# An antibody Fv against DCN1

The starting design is an antibody Fv modelled on Defective in cullin neddylation protein 1 (DCN1) from Yarrowia lipolytica. All structures here are predictions, and each substitution's effect is inferred from the computed interface rather than measured.

Target sequence: MVRSDWRAQEIRRVMTFTGSKEKTARDALEKFDWNVEVAIDHILNTPQVDLSGASKVFDKYRNADSDEIDLDGTIQYITDLGLSLEEPTVLAVAMTAGSPSVGTFTRKPFVEGWAAIGGDTLPAQQKLCRSFAESMTSLNADFQKIYKFTYGFLLQEGQRVLPQETAVDYWRLLLTGKYEHLDKWLSFVTEKYKRNISRDAWNMLYEFMLFQAKDPSLESYDEDGAWPSVIDEYVEFLKE

Starting design: VH: QVQLQQSGPRLVRPSQTLSLTCAISGDSVSSNIAAWSWIRQSPSRGLEWLGRTYYTSKWKNKYAVSVESRITVNPDTSRNQFTLQLNSVTPEDTALYYCARLKLKTLGNIYFDYWGQGTLVTVSS VL: QSALTQPASVSGSPGQSITISCTGTSSDVGRYNYVHWYQQHPDKAPKVLLYEVSKRPSGVSSRFSGSKSGNTASLTISGLQAEDQADYHCQSNDSSSTYVFGGGTKLTVL

In silico complex, binder last:
């Protein structure tokens, strides 16, 4: 049996049964190890998302020699979204569009990320950015996703921990106006802890902020609980 | 503390290549939140940005149009430095040359926050 | 790319206020809030004074302030002091994603 004939037949079977385009059928077959029944079920239970609008936005800002939005294109894109480079909403854009690092967007995550939430045009993306900004005014579940995303976004290839200076800068960016004791935390980190920041320390600060909001006196804080040692040290620093 | 230390010749003959080195301490040339630039200063033109290099998943360079046919900026991660090469110099390239860090924040750049000490390069026969 | 236009020199007496202008185009100063100011003393490298029109880095005196209207950004120094005698440079990004500087302004404190 010729390999190309067999796969082409399976693609046609999926297309015929589902009414889908060839790319959709092939992508599903590849995802599910060429199991026709599973691919058909997936397509029938998954809405088709049109990527062309978000792709046109990407094309406006990409570097002509590569298929990436580089540092220069990023500056233009964020400005055209109506955002300042120094506002935390930019991190919501980075998360939505799957940016791998500061000053870069790649096509597939950008297009798929925006299309999934209806960001099919630049004006639609501008409108969504206003919603992002509104959702980032308090410590909520949506903001926590952006907060956690930020650690990996800043972490350089080959690094296991985030440099303290970078962590401090982004804690100020993300948490100013949202965590009453931010200045105390930053003082603790720079004056007592004096270490680079692990992902666990970064993530667990958010959990501690939620805990402290419910128990401002820390009366129910358990030193023998599941808190990492950096949080134990911070709680002692607060009692000084 | 970030420091930029420059080195290189102060006199270059016309038609030769000007080469300058900027050594970085307190930061990494491959930092994903910084870009590394060369800027020159002359009495007639003031400050003039020449080019930059920065790293994400690969090295990317951008150069000023006025010099783009003659300039190369090369990072060297093993020595934590970056270099300027400017080919086919003329007396108009006589200037005080600076290296500088462009601090990146979130998804863009803000300003040049650390500068080298400067190297006065004279292009003369 | 066009250079940004600054006055070549400005002078003032101690205690006075002075303003240095930086005029660009609708494709740089007029489009973006990425206008920065640098102070440069003799034989020293430039040092950032203001960024994004009016923001001060830590350690910069509140005597330095900035504003922008149309295609012109302004640096104002109030309560002029002898140590303010220096060259002042503005910078903007243009729409071609390059960095454009003004010609510089020499401030003399009389």
């Amino acid at each position: 049996m010729v390999r190309s004939d067999w796969r082409a037949q399976e693609i046609r079977r999926v297309m015929t049964f589902t009414g889908s385009k060839e790319k959709t059928a092939r992508d599903a077959l590849e995802k599910f190890d060429w199991n026709v029944e599973v691919a058909i079920d997936h397509i029938l239970n998954t809405p088709q998302v049109d990527l062309s609008g978000a792709s046109k936005v990407f094309d406006k800002y990409r570097n002509a020699d590569s298929d990436e939005i580089d540092l220069d294109g990023t500056i233009q894109y964020i400005t055209d979204l109506g955002l300042s480079l120094e506002e935390p909403t930019v991190l919501a854009v980075a998360m939505t569009a799957g940016s791998p690092s500061v000053g870069t967007f790649t096509r597939k995550p950008f297009v798929e990320g925006w299309a999934a939430i209806g960001g099919d045009t630049l004006p639609a993306q501008q409108k969504l950015c206003r919603s992002f900004a509104e959702s980032m005014t308090s410590l909520n579940a949506d903001f926590q996703k952006i907060y956690k995303f930020t650690y990996g976004f800043l972490l350089q290839e080959g690094q296991r921990v985030l440099p303290q200076e970078t962590a401090v800068d982004y804690w100020r960016l993300l948490l100013t106006g949202k965590y009453e004791h931010l200045d105390k935390w930053l003082s603790f980190v720079t004056e007592k802890y004096k270490r680079n920041i692990s992902r666990d320390a970064w993530n667990m600060l958010y959990e501690f902020m939620l805990f402290q909001a419910k128990d401002p006196s820390l009366e129910s804080y358990d030193e023998d609980g599941a808190w990492p040692s950096v949080i134990d040290e911070y709680v002692e620093f607060l009692k000084e | 503390q970030v420091q930029l230390q420059q080195s290189g010749p102060r006199l270059v003959r016309p038609s030769q290549t000007l080469s300058l080195t900027c050594a970085i301490s307190g930061d990494s040339v491959s930092s994903n939140i910084a870009a590394w630039s060369w800027i020159r200063q002359s009495p007639s033109r003031g400050l003039e940005w020449l080019g930059r290099t920065y790293y994400t998943s690969k090295w990317k360079n951008k150069y000023a149009v006025s010099v783009e046919s003659r300039i190369t900026v090369n990072p060297d991660t093993s020595r934590n430095q970056f270099t300027l090469q400017l080919n086919s110099v003329t007396p108009e390239d006589t200037a005080l040359y600076y290296c500088a860090r462009l601090k990146l924040k979130t998804l863009g750049n803000i300003y040049f926050d650390y500068w080298g000490q400067g190297t006065l390069v004279t292009v003369s026969s | 790319q066009s250079a940004l236009t600054q006055p070549a020199s400005v002078s003032g007496s101690p205690g006075q206020s002075i303003t240095i202008s930086c005029t660009g185009t609708s494709s740089d100063v007029g489009r973006y809030n990425y206008v920065h100011w640098y102070q440069q003393h003799p034989d020293k490298a430039p040092k950032v004074l203001l960024y994004e029109v009016s923001k001060r880095p830590s350690g910069v005196s509140s005597r330095f302030s900035g504003s922008k209207s149309g295609n012109t950004a302004s640096l104002t120094i109030s309560g002029l002091q002898a140590e303010d005698q220096a060259d002042y440079h503005c910078q903007s990004n243009d729409s071609s994603s390059t960095y454009v500087f003004g010609g510089g302004t020499k401030l003399t404190v009389l």

Numbering is sequential along each chain, not by an antibody scheme. Binder residues are labelled heavy or light; all others belong to the target.

CDR-H3 reaches into a hydrophobic pocket, where heavy Leu107 lies among Ile78, Val90, Phe105 and Phe153. Beside it, heavy Thr106 hydrogen-bonds to the backbone of Leu85. The rim is acidic: CDR-H2 faces Glu68 and Asp72, heavy Lys103 pairs with Asp169, and the light chain meets Asp80 and Glu86.

## CDR-H1, CDR-H2 and the rim

Step 1 puts histidine in place of heavy Ser30, and the ranking is essentially unchanged. Both residues hydrogen-bond to Gln156 through their backbone, which probably leaves the side chain little to decide. The starting sequence remains the working design.

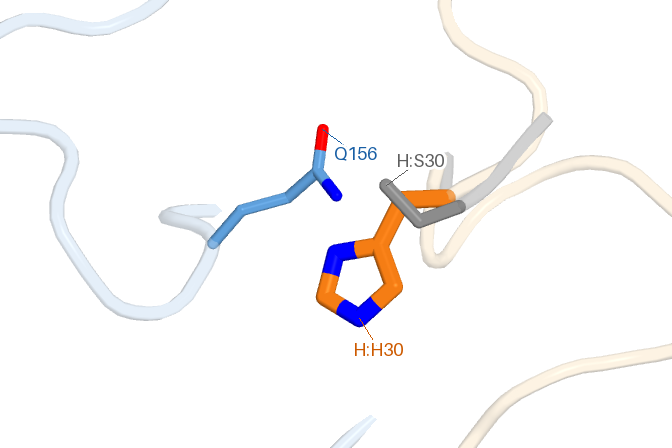
Histidine (orange) in place of heavy Ser30 (gray), with target Gln156 in blue. Each close-up shows one of several predicted models, with close polar atoms joined by dashes; the description keeps to bonds found in a majority of the models.

Step 2 tries tyrosine in place of heavy Lys60. It ranks higher and becomes the working design. Lysine makes a salt bridge with Glu68, whereas tyrosine hydrogen-bonds to Glu68 and Ser66 and rests against Ser66 and Asp70. A broad ring with a polar tip appears to suit this target loop better than a flexible charge.

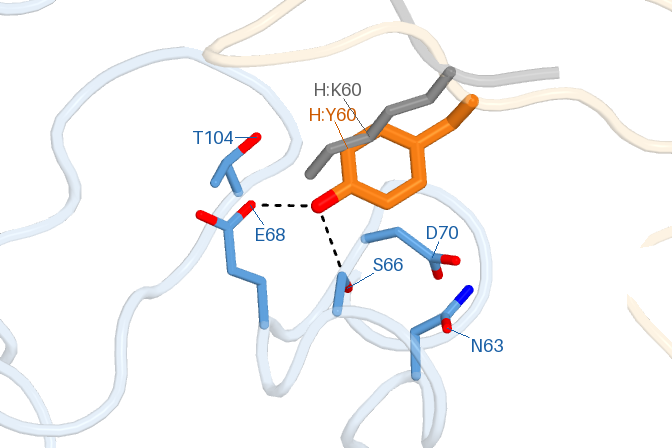
Tyrosine in place of heavy Lys60, with target Ser66, Glu68 and Asp70.

Step 3 combines leucine in place of heavy Ile33 with histidine in place of heavy Thr56; the predicted effect is neutral. Leucine touches Val102 and Thr166 just as isoleucine does. Histidine turns simple contact with Thr104 into hydrogen bonds with that residue and the Val102 backbone. However, heavy Asn32 and heavy Tyr54 lose bonds to the target backbone, possibly offsetting this. Neither substitution is kept.

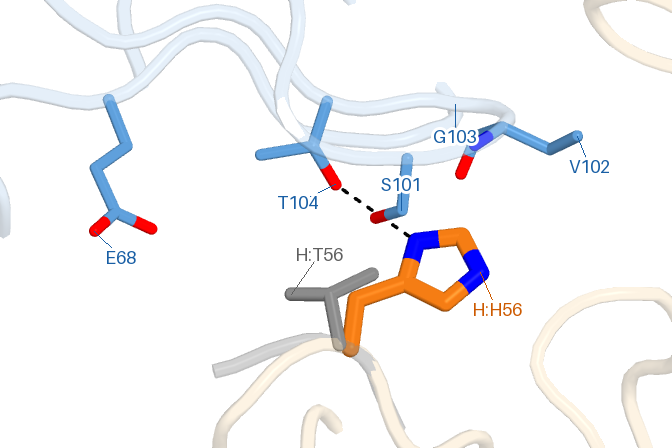
Histidine in place of heavy Thr56, with target Val102, Gly103 and Thr104.

In step 4, tyrosine in place of heavy Arg52 accompanies histidine in place of heavy Thr56, and the pair ranks level with the working design. Tyrosine preserves arginine's contact with Leu71 but exchanges the Asp72 salt bridge for a hydrogen bond. Histidine bonds as in step 3. Elsewhere, new salt bridges reach Glu68 and Asp169 while heavy Ile33 loses its packing. The exchanges seem to balance, and both substitutions are dropped.

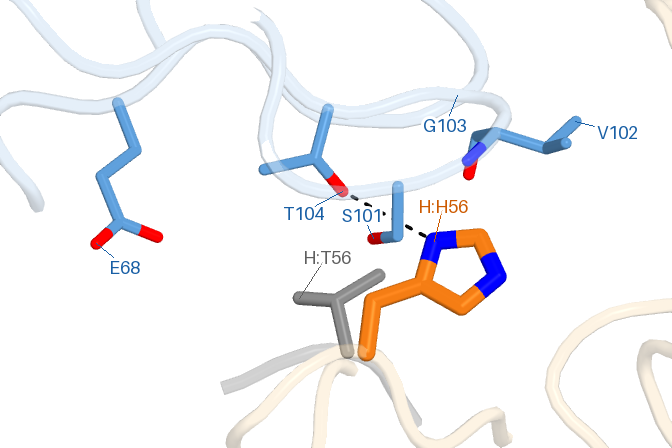
Histidine in place of heavy Thr56, with target Glu68, Val102, Gly103 and Thr104.

Step 5 introduces histidine in place of heavy Ile33 and lysine in place of light Glu52. The result is a predicted loss, so neither is retained. Lysine looks favorable locally, replacing a like-charge approach to Glu86 with a salt bridge and bonding to Ser84. Histidine, though, only grazes Thr166, where isoleucine sits against both Thr166 and Val102. Lost nonpolar contact may outweigh the better charge pairing, but neither substitution is tested alone.

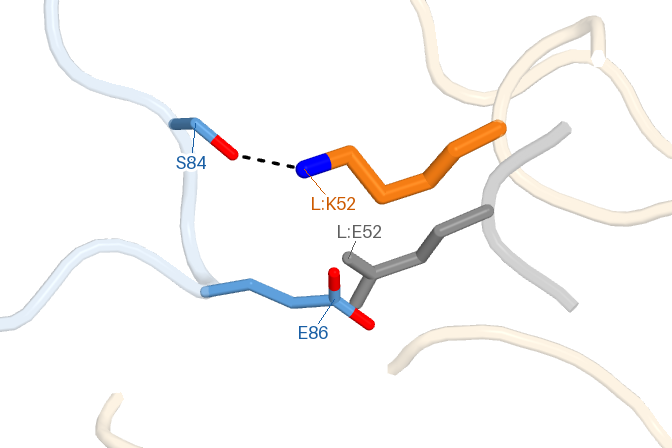
Lysine in place of light Glu52, with target Ser84 and Glu86.

Step 6 places arginine at heavy Thr56 and glycine at heavy Asn109. This variant ranks higher, and both are carried forward. Arginine trades threonine's contact with Thr104 for a hydrogen bond to the Val102 backbone. Asparagine only brushes Glu86, and glycine has no persistent target contact. Glycine might let CDR-H3 bend more comfortably, but the contacts do not establish which substitution helps.

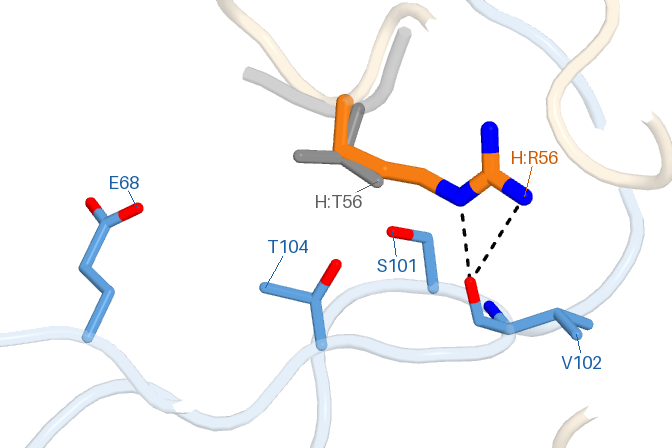
Arginine in place of heavy Thr56, with target Ser101, Val102 and Thr104.

## CDR-H3 and the hydrophobic pocket

Step 7 pairs methionine in place of heavy Leu107 with tyrosine in place of light Asn93, for a predicted gain that updates the working design. Methionine keeps leucine's contacts with Val90, Phe105 and Phe153, gives up Ile78, and reaches Thr74 and Gly103. Its flexible, unbranched chain may follow the pocket more closely. Where asparagine scarcely reaches Ile75, tyrosine lies against Ile75 and Asp72 and hydrogen-bonds to the latter. Either or both could account for the gain.

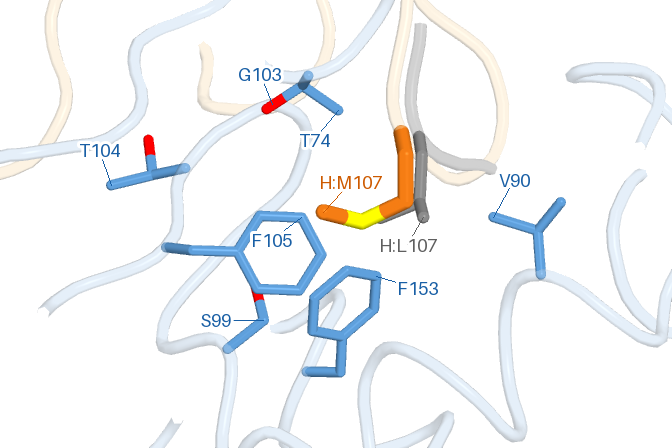
Methionine in place of heavy Leu107, with target Thr74, Val90, Gly103, Phe105 and Phe153.

With tryptophan in place of heavy Lys105, step 8 leaves the ranking about where it is. Lysine touches Glu86 and Leu173; the indole also covers Asp169 and Tyr170 and hydrogen-bonds to Glu86. Meanwhile, other heavy-chain contacts with Gln156, Glu157 and Asp70 disappear. The wider coverage brings no net advantage, and lysine stays.

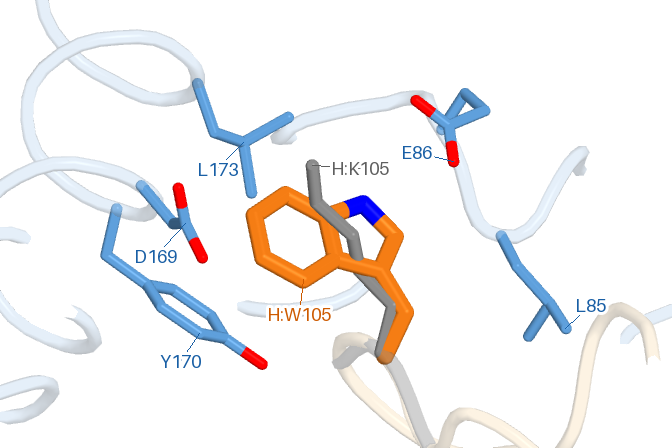
Tryptophan in place of heavy Lys105, with target Glu86, Asp169, Tyr170 and Leu173.

Step 9 tries valine in place of heavy Lys105, with no appreciable predicted effect. The shorter side chain retains Glu86 but no longer reaches Leu173. A positive charge therefore seems dispensable here, despite the acidic neighbors. Valine is not adopted.

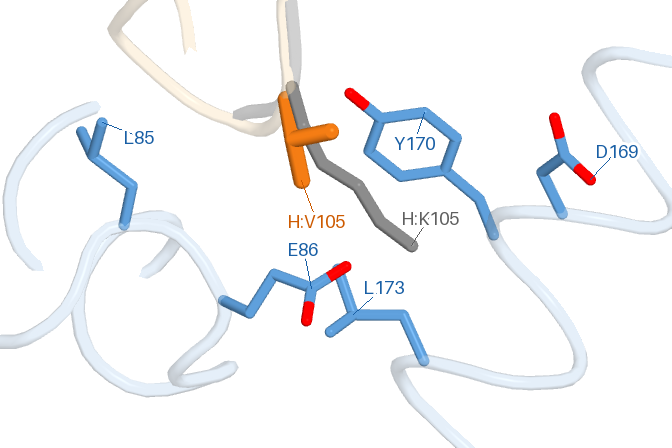
Valine in place of heavy Lys105, with target Glu86 and Leu173.

Leucine in place of heavy Thr106, in step 10, ranks about equal to the working design. Threonine's hydrogen bond to the Leu85 backbone gives way to packing that extends beyond Val90 to Leu85, Leu91, Tyr170 and Leu173. The salt bridge from heavy Lys103 to Asp169 also goes. Added nonpolar contact may only just repay the lost polar interactions, and threonine remains.

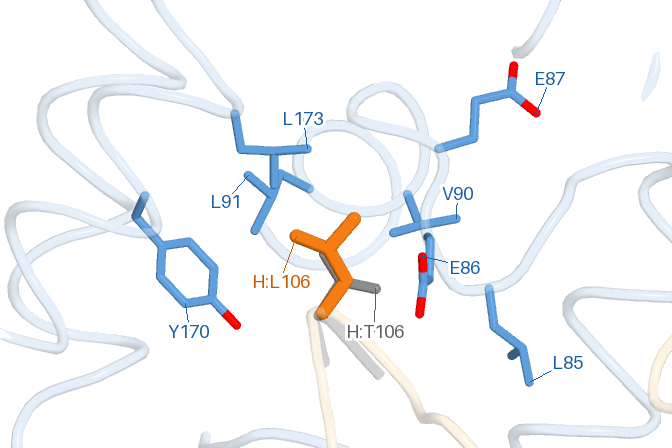
Leucine in place of heavy Thr106, with target Leu85, Val90, Leu91 and Tyr170.

Step 11 puts isoleucine in place of heavy Lys105. The predicted effect is slightly positive, and it joins the working design. Isoleucine keeps the Glu86 contact and loses Leu173, while heavy Met107 gains Ser99 and heavy Ile110 gains Leu85. Valine produces these same shifts without a gain, so they do not explain isoleucine's small edge.

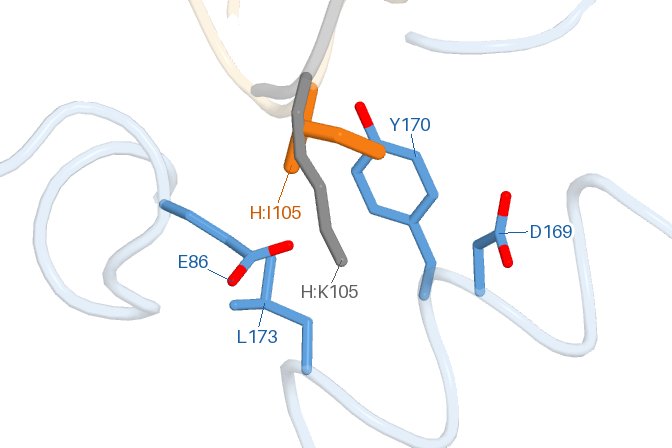
Isoleucine in place of heavy Lys105, with target Glu86 and Leu173.

## The outer loops and the pocket's edge

Step 12 tests threonine in place of heavy Ser30 together with serine in place of heavy Arg56, and the ranking holds steady. Threonine keeps the backbone hydrogen bond to Gln156 and adds a side-chain bond. Serine bonds to Ser101 and Thr104 instead of the Val102 backbone. This suggests that heavy position 56 has several workable polar arrangements. Neither substitution goes forward.

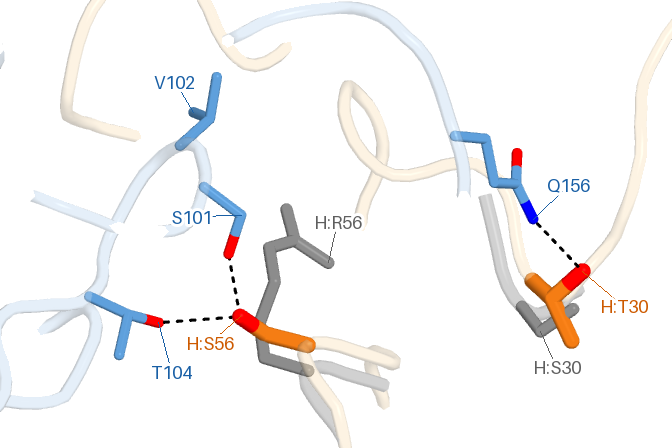
Serine in place of heavy Arg56 and threonine in place of heavy Ser30, with target Ser101, Val102, Thr104 and Gln156.

Step 13 brings leucine in place of heavy Ile33 and arginine in place of light Lys55, with neither a predicted gain nor a loss. Leucine adds Val102 to the existing Thr166 contact, but heavy Leu104 lets go of Val102. Arginine preserves lysine's salt bridge with Glu86 and its bond to that residue's backbone, while losing the bond to Ser84. These conservative substitutions seem mainly to redistribute contacts and are set aside.

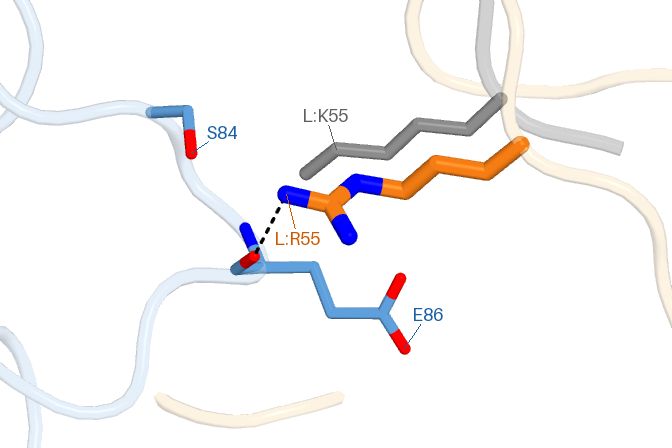
Arginine in place of light Lys55, with target Ser84 and Glu86.

Step 14 returns to leucine in place of heavy Thr106, now beside heavy Ile105. It ranks lower and is not kept. As in step 10, leucine spreads across the pocket's edge, while the bond to the Leu85 backbone and the heavy Lys103 salt bridge vanish. The cost apparently depends on the neighboring residue, although the similar contacts do not show why.

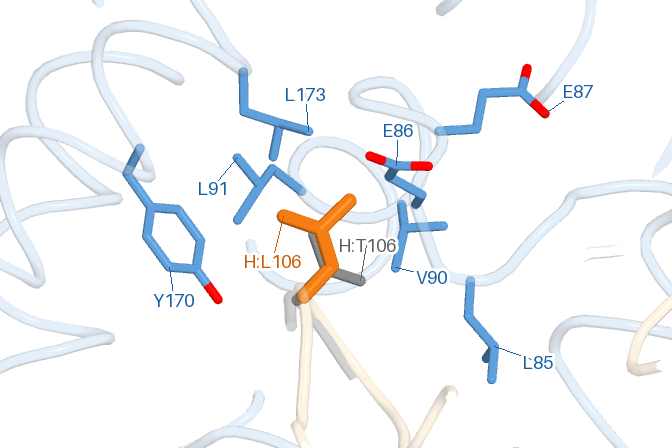
Leucine in place of heavy Thr106, with target Leu85, Val90, Tyr170 and Leu173.

## The whole interface

The best design is the one from step 11, which ranks far higher than the start. It carries heavy Arg56, Tyr60, Ile105, Met107 and Gly109, plus light Tyr93, and its interface is predicted with confidence.

Final design: VH: QVQLQQSGPRLVRPSQTLSLTCAISGDSVSSNIAAWSWIRQSPSRGLEWLGRTYYRSKWYNKYAVSVESRITVNPDTSRNQFTLQLNSVTPEDTALYYCARLKLITMGGIYFDYWGQGTLVTVSS VL: QSALTQPASVSGSPGQSITISCTGTSSDVGRYNYVHWYQQHPDKAPKVLLYEVSKRPSGVSSRFSGSKSGNTASLTISGLQAEDQADYHCQSYDSSSTYVFGGGTKLTVL

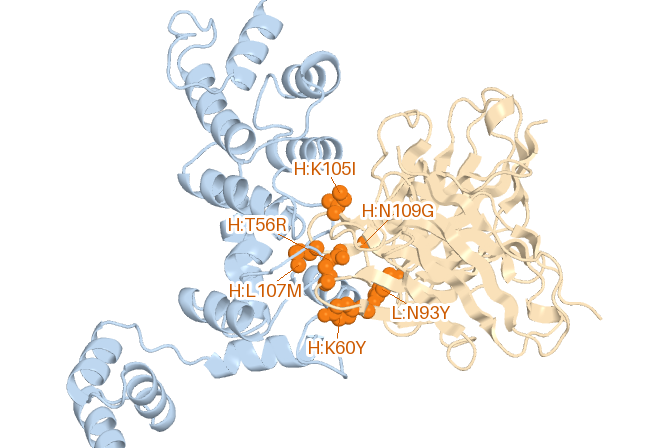
The final complex, with the target pale blue, the binder pale orange and side chains that differ from the start as orange spheres.

The predictions favor a hydrophobic CDR-H3 tip in the pocket formed by Val90, Phe105 and Phe153, with tyrosines that both pack and hydrogen-bond along the rim. Heavy Tyr60, facing Glu68 and Asp70, is the clearest individual gain. Heavy Met107 and light Tyr93 are supported only as a pair, as are heavy Arg56 and heavy Gly109. Heavy position 105 tolerates varied side chains, with a slight preference for isoleucine.

The best design also meets the acidic rim with heavy Arg52, Lys62 and Lys103 and light Arg31 and Lys55, though their separate contributions are untested. The predictions favor keeping a small, hydrogen-bonding threonine at heavy 106 and, less certainly, an aliphatic residue at heavy 33. They argue against leucine at heavy 106 and against combining heavy His33 with light Lys52. Extra bulk or a new salt bridge is not enough by itself to raise a design's rank.